The target is a tetratricopeptide repeat protein from Parvularcula.

Target sequence: MPILLFSAVQAADLQPYGREVCSVETGPEVGVGILCERALVALEAREVSVARELSETASKLAPSHPGVWIVRAKVARSVRQLDEARKHFEKAASLEPDNPAILIAAGDFEAEEGNVRGAAGLYERAAVIDPSYPGLAARLEALGDDVKPNEI

Starting minibinder: MPSEKLEKLIKKLKEILKKPPKEAKKEVKQVMKEDKGQSPIEIAILYMILYYVMQIKKGGKEGKKAAKELKEFKKNNPERLEDYKELWKDYD

Here is the predicted structure of the unmutated complex.
Amino acid sequence: MPILLFSAVQAADLQPYGREVCSVETGPEVGVGILCERALVALEAREVSVARELSETASKLAPSHPGVWIVRAKVARSVRQLDEARKHFEKAASLEPDNPAILIAAGDFEAEEGNVRGAAGLYERAAVIDPSYPGLAARLEALGDDVKPNEI
Amino acid sequence: MPSEKLEKLIKKLKEILKKPPKEAKKEVKQVMKEDKGQSPIEIAILYMILYYVMQIKKGGKEGKKAAKELKEFKKNNPERLEDYKELWKDYD
Repeated sequence: MPILLFSAVQAADLQPYGREVCSVETGPEVGVGILCERALVALEAREVSVARELSETASKLAPSHPGVWIVRAKVARSVRQLDEARKHFEKAASLEPDNPAILIAAGDFEAEEGNVRGAAGLYERAAVIDPSYPGLAARLEALGDDVKPNEI
Repeated sequence: MPSEKLEKLIKKLKEILKKPPKEAKKEVKQVMKEDKGQSPIEIAILYMILYYVMQIKKGGKEGKKAAKELKEFKKNNPERLEDYKELWKDYD
């Protein structure tokens, strides 16, 4: 059975699959990666003020770490600051434009907000980079039920 | 302004950093793994400073790069890094 990684109706819930965007294996930002993960845990626990403080601090310590901007985007979305959320996703993408994890995180945001075409475009860009990226095919399949390929 | 726990850890790390780079790296990892008294923010700052200092001590092109990056880190976080001055002041 394929893993069910999608839920278009769970806009208020946070998916745990975003934590890989925080990971730093080596270098000076290893500890910021941990701070980024702690911010996601706080957001999953509905501790928005804690998540905001940790993610904002992380972005000041390591402004070139794209994962901290993704967490800031998720925090902004959780309080319905959708324009801020989109700006933070754009910042993350500008830092690593060929990173499929960033494109998928932005696509998940657009799907949760009902922007099916925007989500599809982001997932398709991720598929151009890495068509075998874990969970990407399931995301595209889930959107396909709502978007009839024309033009097939 | 740093807490007593942070000041004690910084003193310990400063003494470890006097050792040869390979030995210092091993001991820093052990001390940071065992320390449970610091906030996530303090840990993140410590890892950044310790990385830069150890690269500077190794020298070469990577040491020069780390020195430039430490200066930029301090420029962007001047108040936040003051509590850690004993770790970075000799490498500024």

All structures and outcomes here are computed predictions, with no experiment behind them.

The first round makes Y51N+Y52I+F73H+R80M in the binder. Y51 lies against the target's G27 and P28, Y52 against P28, F73 against L61 and R80 against T57. The variant ranks far worse than the starting design, which remains the baseline. H73 and M80 touch the target's L61, but N51 only grazes its E29 and I52 loses touch. Uncovering the target's P28, whose ring suits nonpolar neighbors, may be part of the cost.

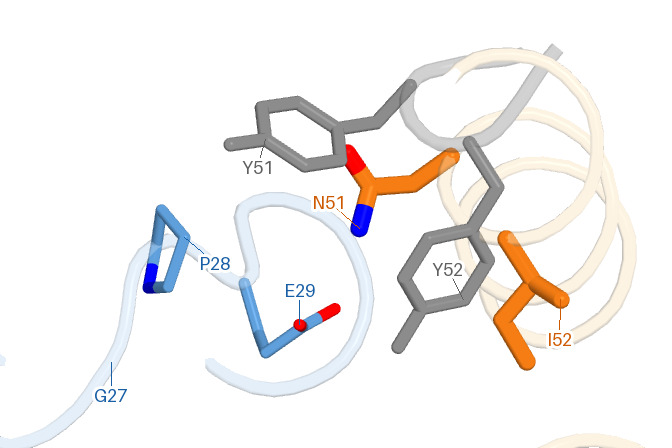
Y51N and Y52I near the target's G27, P28 and E29, with old side chains gray, new ones orange and target residues blue. Only one of the repeated predictions is pictured each time, with dashes for its possible hydrogen bonds; the description keeps to bonds found in a majority of the models.

Next comes P40I+M48N+Y52F+F73L. P40 meets the target's R38, M48 spans P28 and L61, Y52 touches P28, and F73 touches L61. The combination is predicted to impair binding. The binder shifts, and I40 adds the target's L35 and L54, while F52 and L73 keep their partners. The short, polar N48 hardly reaches the target's L61, probably a poor substitute for methionine between nonpolar residues.

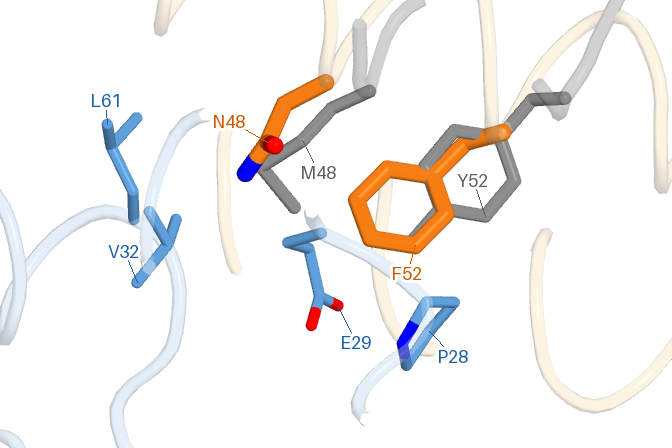
M48N and Y52F with the target's P28, E29, V32 and L61.

In I41L+A44G+F73W, the outgoing I41 contacts the target's L35, L54 and T57, A44 sits against G31 and V32, and F73 covers L61. The result is a large predicted loss. The binder can no longer be placed reliably, so there are no contacts to interpret. Glycine could weaken the helix, or tryptophan could be too bulky, but both are guesses.

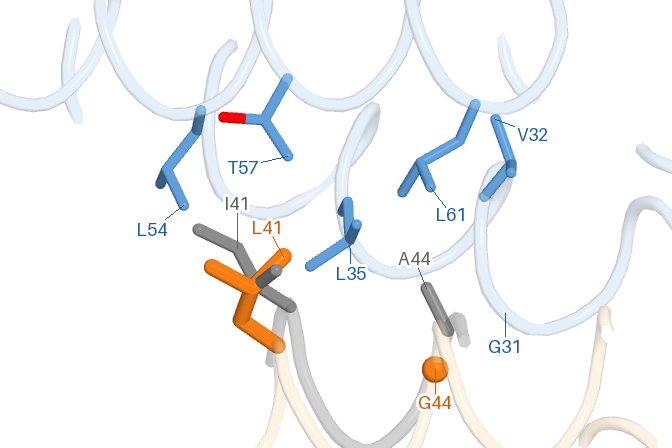
I41L and A44G with the target's G31, V32, L35, L54, T57 and L61.

Round four tries I41M+I45E+F73Y+R80T. I41 rests on the target's L35, L54 and T57, I45 and F73 share L61, and R80 touches T57. This design ranks worse. The binder moves, M41 switches to the target's L61, and the other new residues make no lasting contact. A charged glutamate likely suits that leucine surface less well than isoleucine does.

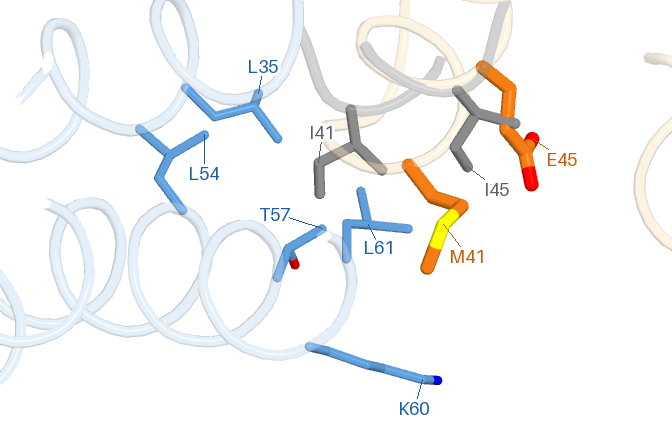
I41M and I45E with the target's L35, L54, T57, K60 and L61.

Y47Q+Y51K+R80T replaces the tyrosine over the target's G31, the tyrosine over G27 and P28, and the arginine beside T57. It is predicted to diminish binding. The binder docks differently: Q47 and K51 meet the target's I34, Q47 hydrogen-bonds to R38, and T80 reaches L61. The new hydrogen bond apparently does not make up for the original fit.

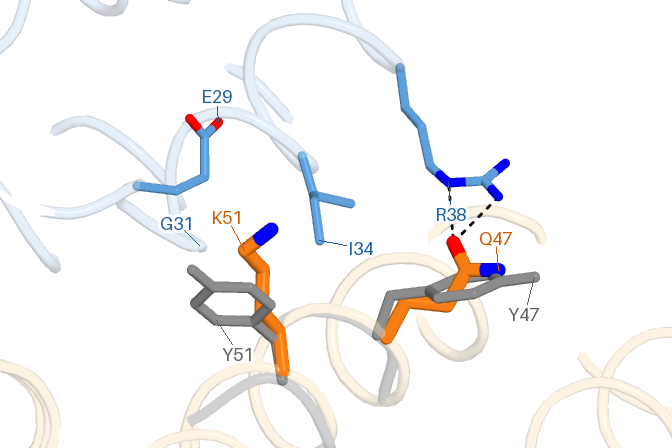
Y47Q and Y51K with the target's E29, G31, I34 and R38, the old binder overlaid on the new pose.

Round six is K25E+K29E+F73L. Neither binder lysine has a regular partner on the target, while F73 lies against its L61. The variant ranks better and becomes the baseline, with all three mutations carried forward. L73 keeps that contact, the binder adjusts its position, and its N77 gains the target's K60. The new glutamates stay off the interface, so the contacts do not show whether charge or packing matters more. F73L also appeared in round two's predicted loss, so it is no guarantee of a gain.

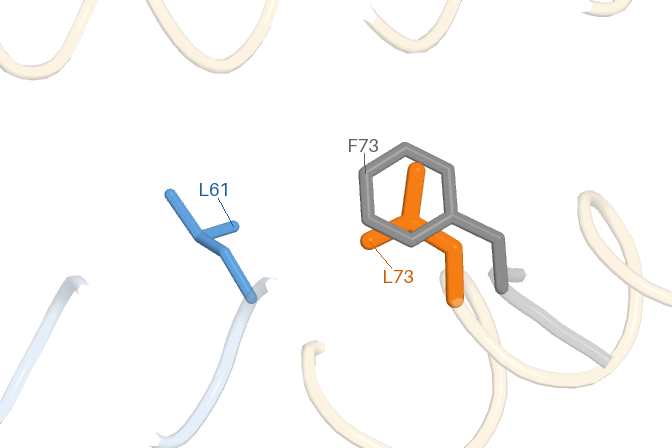
F73L beside the target's L61.

With Y52L+N76K+R80K, the residues replaced are Y52 on the target's P28, N76 at the edge of K60 and P63, and R80 on T57. The set is predicted to be deleterious. L52 and K80 retain their partners, but K76 only skims the target's P63, and binder N77 loses K60. A new lysine near the target's own lysine may bring charge repulsion.

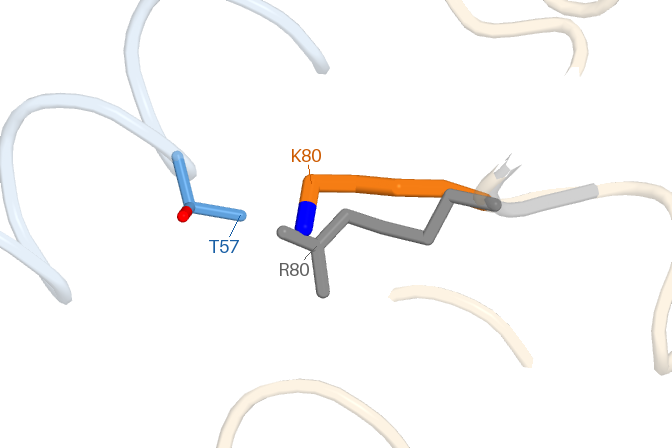
R80K and the target's T57, with the old binder overlaid on the new pose.

I41L+Y51W+L73W+R80T follows. I41 now touches the target's L35, E53, L54 and T57, while Y51 covers G27 and P28, L73 meets L61, and R80 meets T57. The design ranks far worse. W51 keeps its partners in a shifted complex, but L41 holds only the target's T57, and W73 and T80 merely brush L61. Leucine branches farther from the backbone than isoleucine and may fit this patch poorly. I41L and W73 were also paired in round three, so their effects cannot be separated.

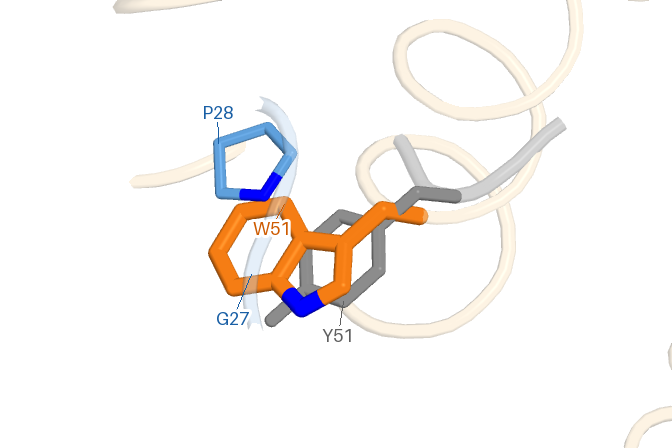
Y51W with the target's G27 and P28.

Round nine brings M48L+L50A+Y51G+E69Q. In the baseline, M48 touches only the target's L61, Y51 covers G27 and P28, E69 grazes P28, and L50 has no consistent partner. These mutations are predicted to boost binding, and all four enter the baseline. As the binder resettles, L48 nestles among the target's P28, E29, V32 and L61 and forms a backbone-to-backbone hydrogen bond with P28. Binder Q55 also reaches that proline, while G51 is left with a glancing touch and A50 and Q69 sit off the interface. Removing the tyrosine may let the target's loop approach the helix around L48, though no mutation is tested alone.

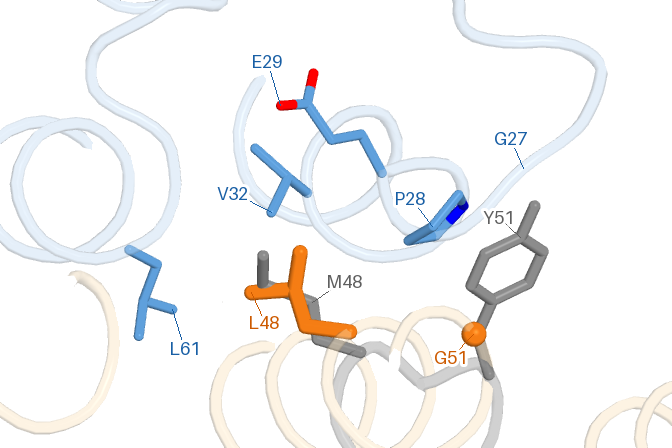
M48L and Y51G with the target's G27, P28, E29, V32 and L61.

From there comes I43V+Y52E+Q55F+L73M. Y52 and Q55 both contact the target's P28, L73 contacts L61, and I43 is unengaged. A predicted loss follows. The binder adopts another orientation, with V43 on the target's L54, F55 on T26, M73 on L61 and A62, and E52 faintly touching H65. Positions 52 and 55 both leave the proline, which plausibly outweighs these additions.

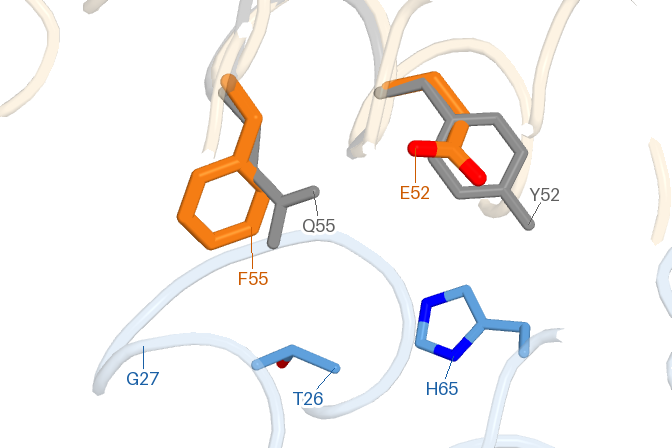
Y52E and Q55F with the target's T26, G27 and H65, the old binder overlaid on the new pose.

L48E+Y52E+R80K alters L48, which contacts the target's P28, E29, V32 and L61, along with Y52 on P28 and R80, now only just reaching T57. Binding is predicted to diminish sharply. E52 still meets the target's P28, but E48 keeps only E29 and V32 and loses the backbone hydrogen bond. A negative charge in a largely nonpolar site, next to the target's own glutamate, is the likely problem.

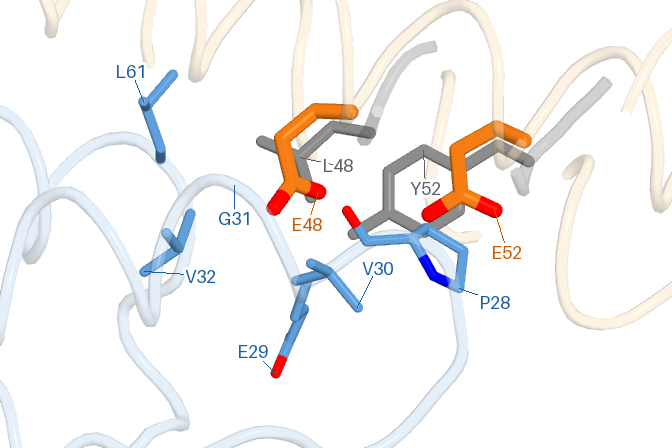
L48E and Y52E with the target's P28 through V32 and L61.

Round twelve tests L9Y+A24F+Y47F+L48S. L9 and A24 lie outside the interface, Y47 rests on the target's V30 and G31, and L48 sits between the P28 loop and L61. The variant ranks far worse. The binder slips, leaving F47 and S48 with only marginal contacts, and the backbone hydrogen bond disappears. Serine is probably too small and polar to stand in for leucine, although the distant mutations could also disturb the fold.

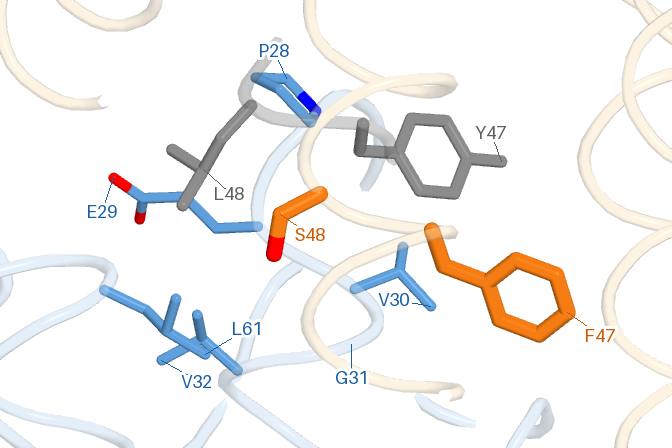
Y47F and L48S with the target's P28 through V32 and L61.

In A44Q+Y47F+L73V, the original A44 is tucked against the target's G31, V32 and L35, Y47 against V30 and G31, and L73 against L61. The set is predicted to be strongly deleterious. No dependable binding mode emerges, so contacts offer no explanation. One possibility is that glutamine cannot fit where alanine brings the two helices close together.

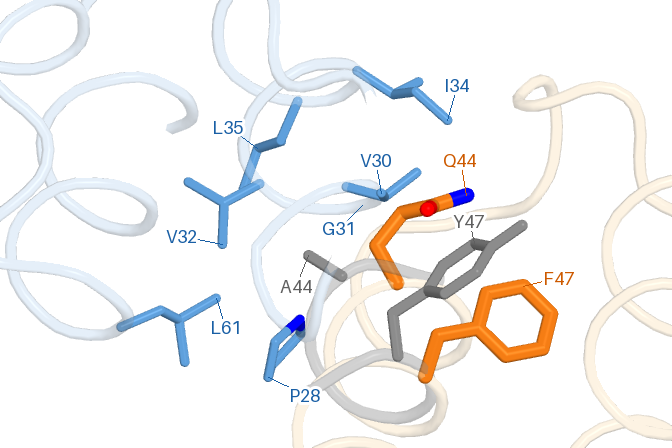
A44Q and Y47F with the target's P28, V30, G31, V32, I34, L35 and L61, the variant overlaid on the baseline's pose.

P40D+Y47N+L48P changes P40 beside the target's R38, Y47 over V30 and G31, and L48 with its hydrogen bond to P28. This too is a large predicted loss. D40 forms a salt bridge with the target's R38, but N47 makes only faint contact and P48 retains just P28. Proline has no backbone NH to donate and tends to distort helices, which may cost more than the salt bridge returns.

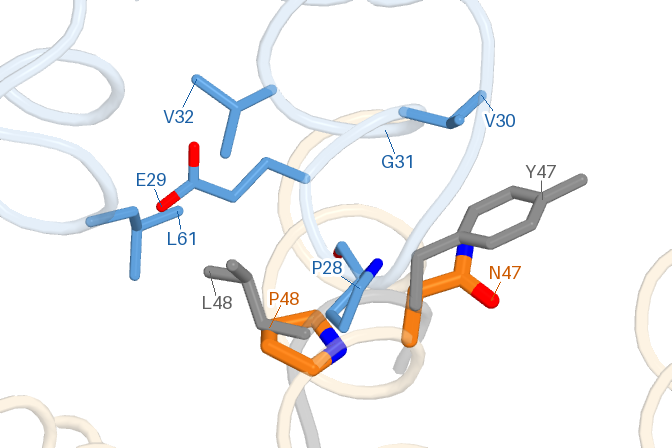
Y47N and L48P with the target's P28 through V32 and L61.

Round fifteen makes I43N+L48W+G51R+L73I. I43 has no regular partner, L48 sits among the target's P28, E29, V32 and L61, G51 skims P28, and L73 meets L61. It ranks far worse than the baseline. The binder's placement is too uncertain for its contacts to be read, but tryptophan and arginine may crowd the target's loop.

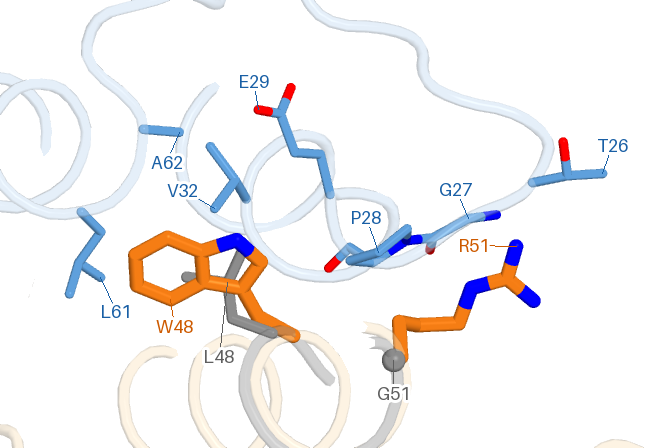
L48W and G51R with the target's T26 through E29, V32, L61 and A62, the variant overlaid on the baseline's pose.

The best design is therefore the one from round nine, carrying K25E+K29E+M48L+L50A+Y51G+E69Q+F73L. It ranks far better than the start, and its interface is predicted with confidence.

Final minibinder: MPSEKLEKLIKKLKEILKKPPKEAEKEVEQVMKEDKGQSPIEIAILYLIAGYVMQIKKGGKEGKKAAKQLKELKKNNPERLEDYKELWKDYD

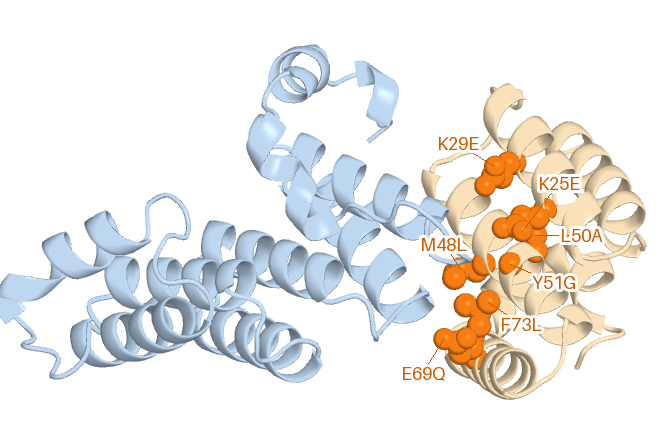
The final complex, with the target pale blue, the binder pale orange and the side chains that differ from the start as orange spheres.

The predictions favor a snug, mostly nonpolar face on the binder's third helix, though every round mixes mutations and single-position preferences remain inferences. At its center is a leucine at 48, between the target's P28, V32 and L61, with a backbone hydrogen bond to P28. Isoleucine at 41 covers the target's L35, L54 and T57, a small alanine at 44 fits against G31, V32 and L35, and tyrosine at 47 lies over V30 and G31. Binder I45 and L73 share the target's L61, while Y52 and Q55 meet its P28, with glycine at 51 apparently leaving room. At the edges, binder P40 touches the target's R38, and N77 hydrogen-bonds to the backbone of its K60.

The designs that rank lower suggest avoiding charge at 45, polar residues or proline at 48, and extra bulk at 44, 48 or 73. They also argue against giving up the central packing for a hydrogen bond or salt bridge to the target's R38.